User: The target is an anti-anti-sigma factor from Micromonospora: MLSPLLTIEVDRLDAGSARLRLAGELDFDTAPELVEAAADLRRDGHQELWLDFAGVTLCDSSGLSALVVIHRSGTGGVHVTGMNPQVRQLLDRTGLAELLPAPPRSAATDARDVG

The starting design is a 94-residue minibinder: NEDIIRFFAIMYALQRNFRKGDFEGLRIALEKLREFIRDYGSEEAEEELEKLFEFAEEMENGEFTEEEEEARKEEYADNYHKLERIIFEILDNQ

Predicted structure:
């Protein structure tokens, strides 16, 4: 009541991209809100997503699961900014850092050499 | 890498179906987790997974008061976190 567990502020930057500014805790109880917000934006055509983690005070394995689902669910990139060192370390230890903060290019274009 | 991504995706499906009260969906996601765990041959992980299956089947087939349902959900959450720890340890040792 005095402080919501997670707030998500949406800024539609242009026809194909949006920014989600997060504040609070990203965990089992709140992760679905992020996944649904991202899915709604992508359904509306905003395939390129910028997730601003500057206000995220806690992120656990449920939060990482949400990022993985968002990363896999669309055609555009997912760009995570503002991670604190503990969240960055969690991504590094789990092996997700290489997949989530990277833009969705280069390796995919190499695969297109066949076509 | 692909295993860790697949693991997190399966675990999210468990979380979503549990929250929605979609126990048929939960059982389906648990089957994918069983397939994932089978590749590592961990008897401990398989035993803990079966407790989660029992929950899904009981909730799918039973009628419970709100109090009984909440008690079962708390037990599921404890078992879920224990299984998660076991799987993280397995993946860490790869």
């Amino acid at each position: 009541m005095l402080s919501p567990l997670l707030t998500i502020e949406v800024d539609r930057l242009d026809a194909g991209s949006a920014r989600l500014r997060l504040a609070g805790e990203l965990d089992f109880d709140t992760a679905p809100e992020l996944v649904e917000a991202a899915a709604d934006l992508r359904r509306d055509g905003h395939q390129e997503l910028w997730l601003d983690f500057a206000g995220v005070t806690l992120c656990d394995s449920s939060g990482l699961s949400a990022l993985v689902v968002i990363h896999r669910s669309g055609t555009g990139g997912v760009h995570v900014t503002g991670m604190n060192p503990q969240v960055r370390q969690l991504l590094d230890r789990t092996g997700l850092a290489e997949l989530l903060p990277a833009p969705p290019r280069s390796a995919a274009t190499d695969a297109r050499d066949v076509g | 890498n692909e295993d860790i991504i697949r693991f997190f995706a399966i675990m999210y499906a468990l979380q979503r179906n549990f929250r929605k009260g979609d126990f048929e969906g939960l059982r389906i996601a648990l089957e994918k987790l069983r397939e994932f765990i089978r590749d590592y041959g961990s008897e401990e992980a398989e035993e803990e997974l079966e407790k989660l299956f029992e929950f899904a089947e009981e909730m799918e087939n039973g009628e419970f008061t709100e109090e009984e349902e909440e008690a079962r959900k708390e037990e599921y959450a404890d078992n879920y976190h224990k299984l998660e720890r076991i799987i993280f340890e397995i993946l860490d040792n790869q």

Where do they meet?

Advisor: Binder helix 1 lies across a largely nonpolar target surface, from the loop bearing F28 and D29, past S61, S62 and S65, to V68, R72, L96 and L99. Binder helix 4 also reaches target S61. These structures and the binding effects that follow are plausible, but they are computed, not measured.

User: What do Q15I and F18V do in helix 1?

Advisor: Both original residues touch target F28, and binder Q15 also hydrogen-bonds to target S62. Predicted affinity holds about level, so the starting design remains the incumbent, the best so far. Binder I15 meets target F28, P32 and S62, while V18 loses contact. A gain and a loss may be cancelling.

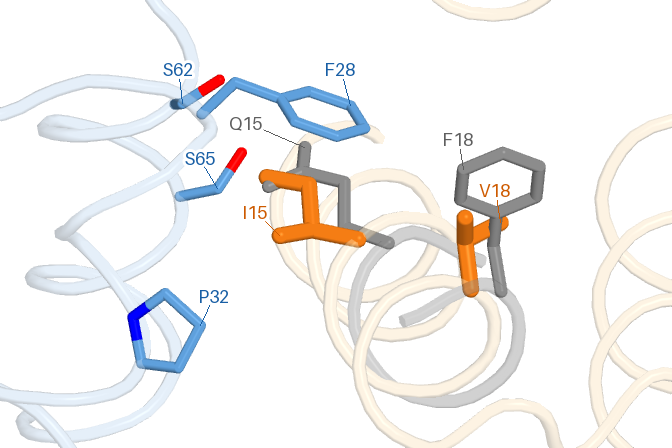
Q15I and F18V by target F28, P32 and S62, with old side chains gray, new ones orange and target residues blue. Throughout, dashed lines are the polar contacts of just the one model drawn; only those that persist from model to model count as bonds in the text.

User: And Q15Y alone?

Advisor: This puts a ring where glutamine meets target F28 and S62, and the variant comes out behind in the prediction. Its placement is uncertain, so crowding by tyrosine is only a guess.

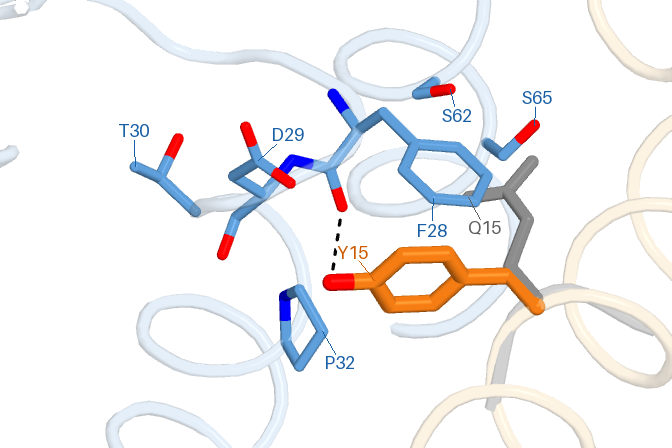
Q15Y near target F28, P32 and S62.

User: What about I5A with D22N?

Advisor: Binder I5, in helix 1, rests against target R72 and L99, while loop residue D22 has no lasting contact. The pair is predicted to weaken binding. No reliable structure emerges, though alanine may be too short to preserve that packing.

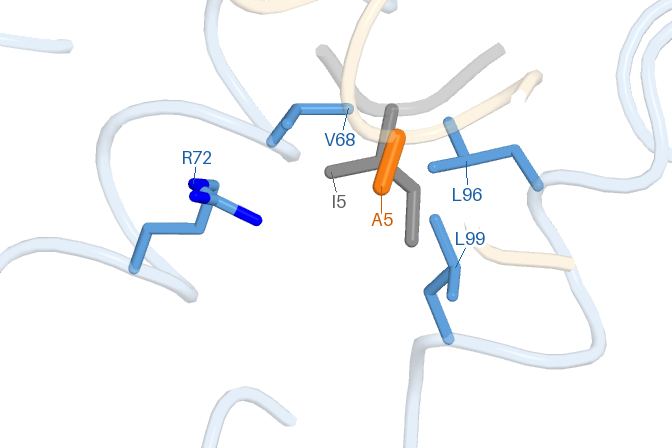
I5A near target V68, R72 and L99.

User: How do F8L and R38N fare?

Advisor: Binder F8, in helix 1, sits among target S61, L64, S65, V68, T94 and L96, whereas R38 in helix 2 has no stable partner there. Predicted affinity falls. Without a dependable model of the complex, neither change can be singled out.

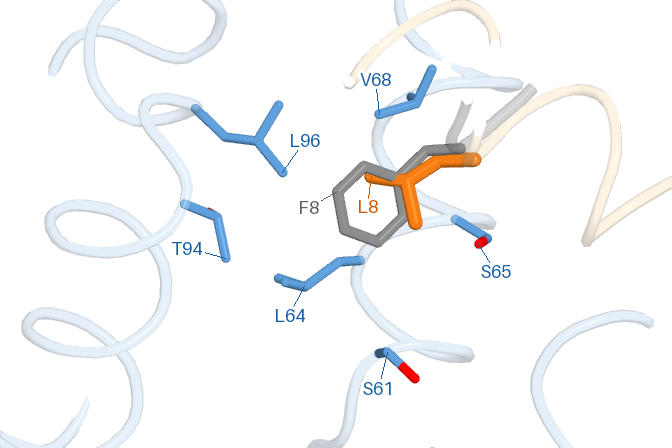
F8L amid target L64, S65, V68 and L96.

User: What if Q15R comes with R19Q?

Advisor: Binder Q15 bonds to target S62. One turn along, R19 touches target P32, hydrogen-bonds to the F28 backbone and forms a salt bridge with D29. The changes are expected to hurt. The new geometry is unresolved, but a relocated arginine may be unable to replace those bonds.

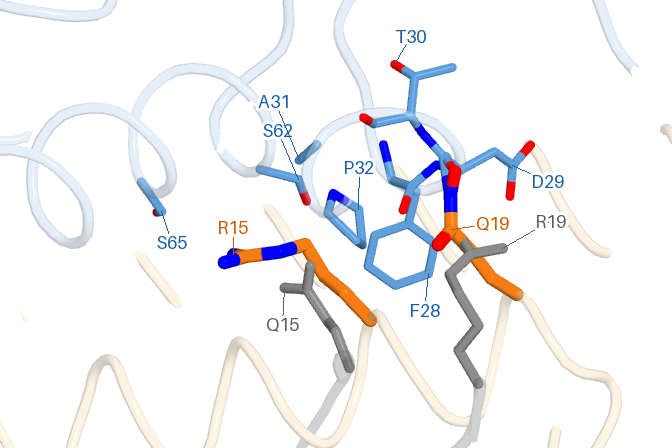
Q15R and R19Q near target F28, D29 and S62.

User: What happens with R6D and D92E?

Advisor: Neither R6 in helix 1 nor D92 in helix 4 consistently touches the target. The modelled interaction gets stronger, and this variant becomes the incumbent. Binder D6 forms a salt bridge with target R72, E92 grazes target R93, and binder F88 leaves target S61. Replacing a positive charge with a negative one near R72 probably helps, though the changes are not tested separately.

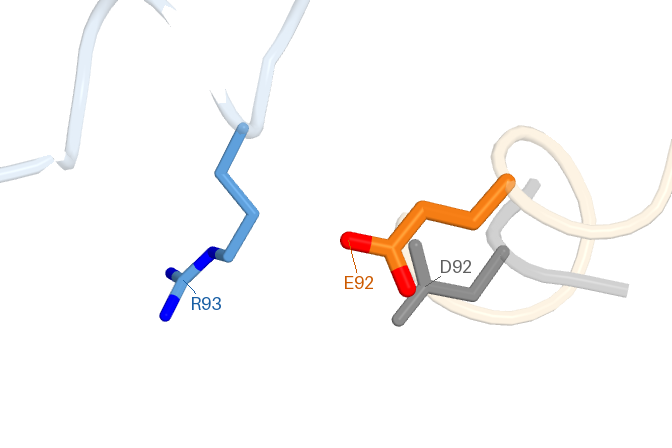
D92E beside target R93.

User: On that background, what does Q15I do alone?

Advisor: It gives up glutamine's hydrogen bond to target S62, next to F28. Predicted affinity rises sharply, and the change is kept. Binder I15 fits against target F28, P32 and S62, binder Y12 gains target A31 and P32, and binder Y76 reaches target F28. A compact hydrocarbon seems to suit this patch better than an amide. F18V may have masked that benefit earlier, although the background also differs.

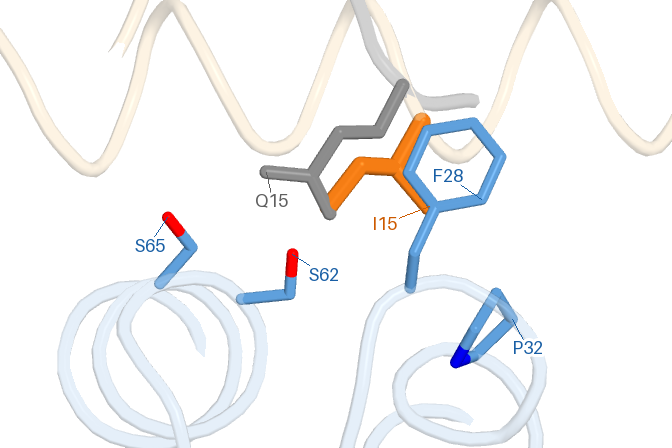
Q15I among target F28, P32, S62 and S65.

User: How about I5E and Y12Q, both in helix 1?

Advisor: Binder I5 contacts target R72 and L99, and Y12 spans target A31, P32, V35, S65 and V69. The variant comes out far behind in the prediction. It cannot be placed with confidence, but making two packing residues more polar plausibly removes much nonpolar contact.

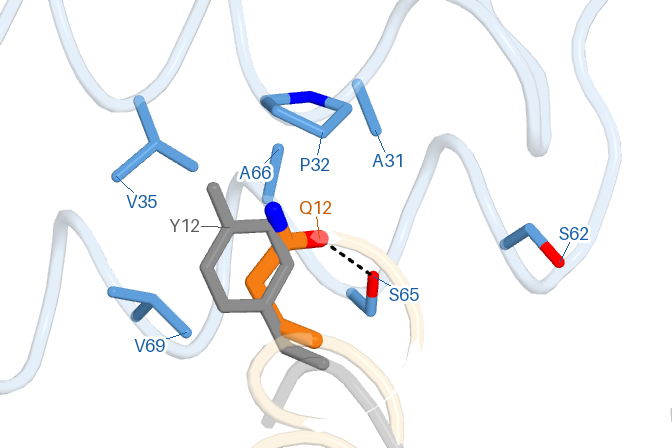
Y12Q near target A31, P32, V35 and V69.

User: And R19H with A77V?

Advisor: In the incumbent, R19 hydrogen-bonds to the backbone of target D29, and A77 in helix 4 touches target F28. The pair is predicted to strengthen binding, and both carry forward. Binder H19 lies against target F28 and P32 and bonds to the F28 backbone, while V77 retains its contact. Together they may enclose the target's ring more snugly.

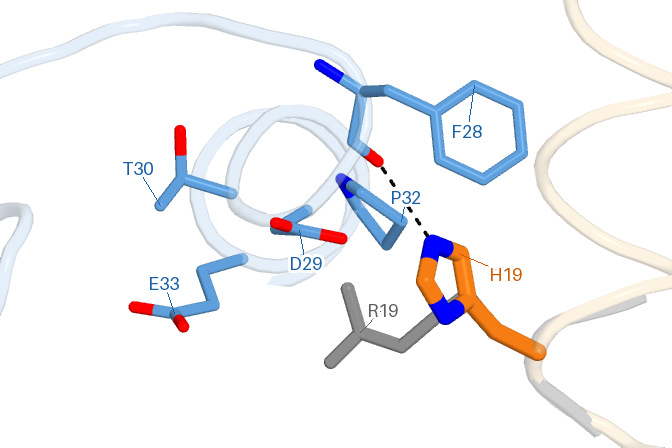
R19H beside target F28, D29 and P32.

User: What does F8L do alongside F88I?

Advisor: Binder F8 occupies the patch around target L64 and V68, and F88 in helix 4 touches target T94. The modelled interaction is about as strong as before, so the incumbent stays. Binder L8 keeps target L64, V68 and the backbone hydrogen bond with S65, but loses S61, T94 and L96. Binder I88 only brushes target S61, while I5 gains target V68 and I4 loses target L96. Covering the centre of the patch may be enough.

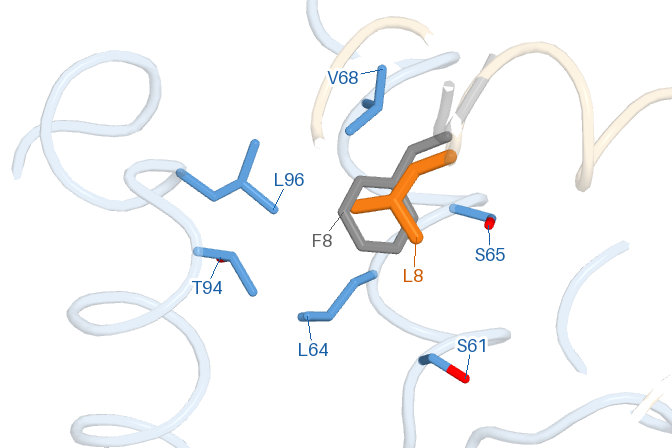
F8L with target L64, S65, V68 and T94.

User: What about I15L?

Advisor: Binder I15 touches target F28, P32 and S62. Predicted affinity hardly moves, and isoleucine stays. Leucine holds target F28 and P32 but not S62, and binder Y12 slips off target P32. An aliphatic side chain of equal size apparently does much the same job.

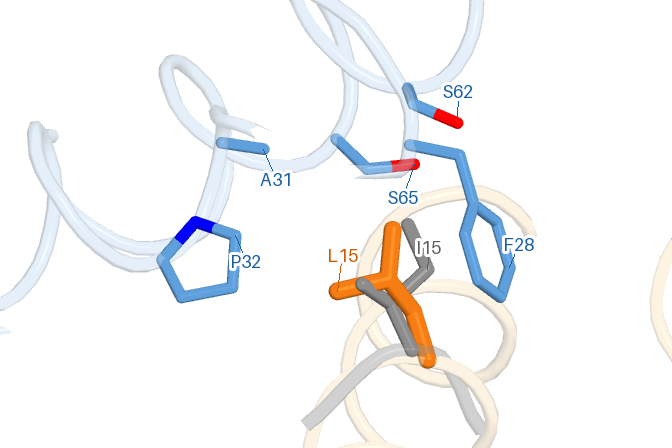
I15L near target F28, P32 and S62.

User: And D3L together with F8L?

Advisor: Binder D3 in helix 1 has no regular partner, while F8 covers the patch around target L64. The prediction is roughly a tie, leaving the incumbent in place. Binder L3 stays unengaged, L8 meets target L64, S65, V68 and L96, and binder F88 gains target S61. Leucine again looks tolerable, so the earlier loss with F8L may reflect R38N or the older background.

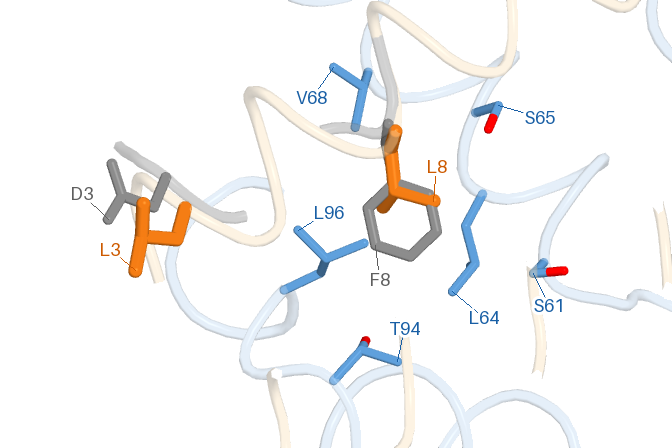
F8L and D3L with target L64, V68 and L96.

User: What comes of N1S and F7H?

Advisor: Neither N1 at the binder's tip nor F7 in helix 1 holds a target contact. The modelled interaction gets weaker. The replacements make none either, and binder E84 merely adds packing against target S61, so the contacts do not explain this result.

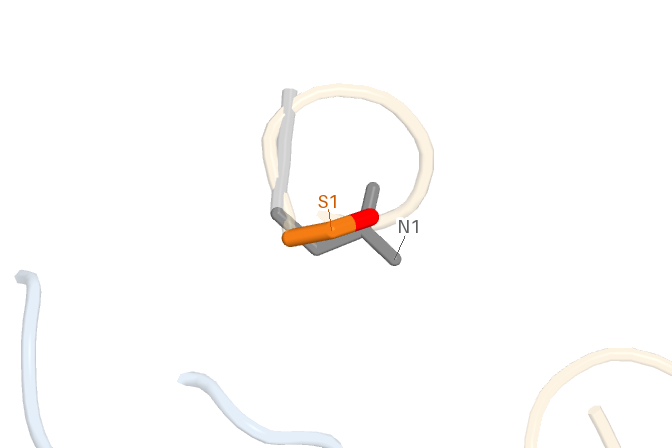
N1S, with no target residue near enough to draw.

User: How do H81Y and E84F in helix 4 fare?

Advisor: Binder H81 touches target F28, and E84 hydrogen-bonds to target S61. Predicted affinity is essentially unchanged, and neither is adopted. Binder Y81 hydrogen-bonds to target D60, S62 and the F28 backbone, and Y12 gains target A66. However, F84 only leans on target S61, which binder F8 no longer touches. The new bonds may just repay those losses and the cost of shedding water.

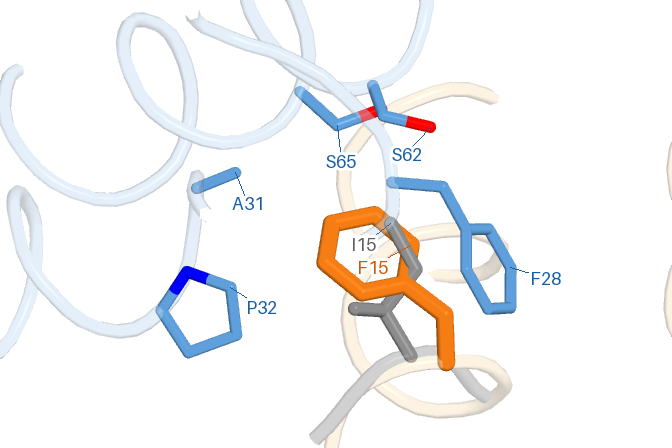
I15F among target F28, A31, P32, S62 and S65.

User: That picture shows I15F, which comes with E92Q just before the helix 4 pair. What does that variant do against the same incumbent?

Advisor: Binder I15 meets target F28, P32 and S62, and E92 by now forms a salt bridge with target R93. Predicted affinity falls steeply. Binder F15 adds target A31 and S65, but Y12 loses target A31 and P32, and H19 loses target P32. Binder Q92 bonds to the target R93 backbone instead. The ring probably displaces its neighbours, and the lost charge pair may add to the cost. This contrasts with the tie for H81Y and E84F.

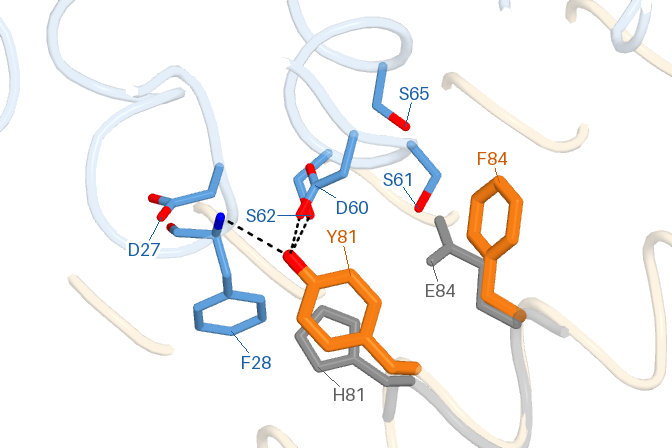
H81Y and E84F near target F28, D60, S61 and S62.

User: What about H19K with E92A?

Advisor: Binder H19 lies on target F28 and P32, and E92 pairs with target R93. These changes are expected to hurt. Binder K19 makes a salt bridge with target D29 but gives up histidine's packing and backbone bond, and A92 loses contact. The new charge pair seems too little compensation.

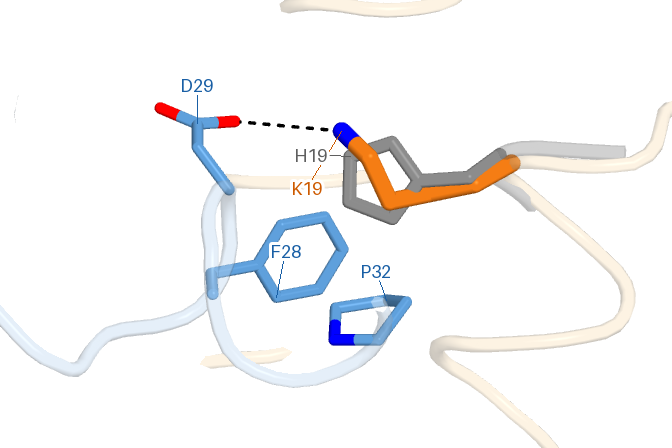
H19K beside target F28, D29 and P32.

User: And I4A with E84A?

Advisor: Binder I4 in helix 1 rests on target L96, and E84 bonds to target S61. The variant comes out behind in the prediction. Binder A4 only skims target T94 and L96, and A84 scarcely reaches target S61, although binder F88 gains target L90. Lost packing, the missing hydrogen bond or both could be responsible.

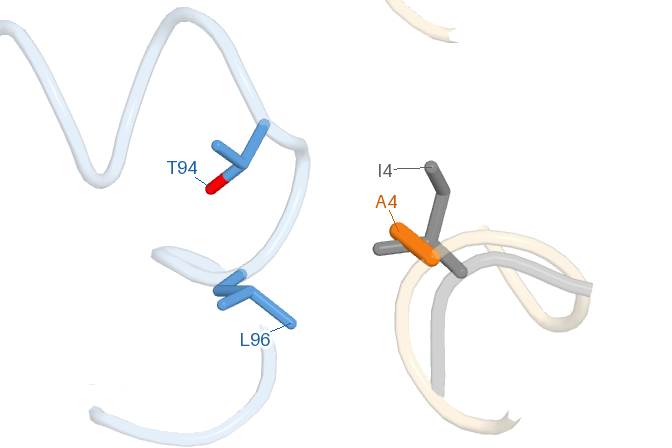
I4A near target T94 and L96.

User: What does F23W do?

Advisor: Binder F23 in helix 2 makes no persistent target contact. The change is expected to be neutral and is not kept. Tryptophan also stays off the interface, which probably explains the tie.

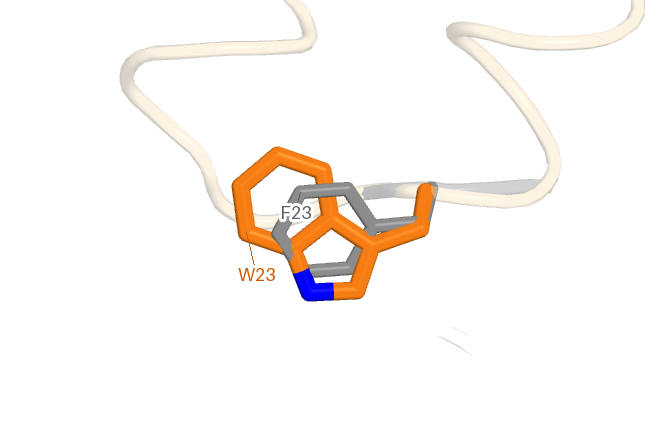
F23W, with no target residue close enough to show.

User: How about Y12F with I15V?

Advisor: Binder Y12 covers target A31, P32, V35, S65 and V69, and I15 touches target F28, P32 and S62. The pair is predicted to weaken binding. Binder F12 keeps its partners and adds target A66, while V15 loses target S62. Leucine loses that contact without penalty, so valine's smaller bulk or the missing tyrosine hydroxyl is a likelier cause.

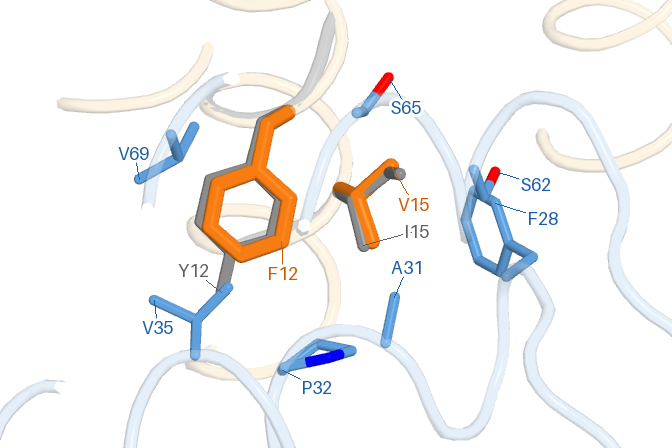
Y12F and I15V near target F28, P32, V35 and V69.

User: Which design is best overall?

Advisor: The incumbent carrying R6D, Q15I, R19H, A77V and D92E comes out far ahead of the start in the prediction, with a confidently modelled interface. Its sequence is: NEDIIDFFAIMYALIRNFHKGDFEGLRIALEKLREFIRDYGSEEAEEELEKLFEFAEEMENGEFTEEEEEARKEEYVDNYHKLERIIFEILENQ

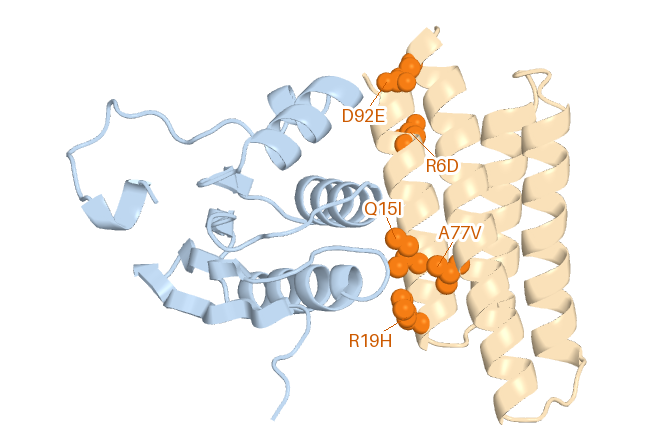
The final complex, with the target pale blue, the binder pale orange and the changed side chains as orange spheres.

User: What does this target want from a binder?

Advisor: The predictions favor a mostly nonpolar face on helix 1. The clearest preference is a medium aliphatic side chain at binder position 15, isoleucine or leucine, against target F28 and P32. Binder F18, H19, V77, Y80 and H81 surround that same F28. Further along, binder Y12 spans target A31, V35 and V69, phenylalanine or leucine at position 8 covers target L64 and V68, and binder I4 and I5 meet target L96 and L99.

At the edges, the favored design has acidic residues at positions 6 and 92 facing target R72 and R93, and a hydrogen bond from binder E84 to target S61. The predictions discourage aromatic rings at position 15, shrinking positions 4 and 5, and replacing I5 and Y12 with flexible polar residues, though most of that evidence comes from paired changes. Extra contacts are not expected to help when they cost existing ones.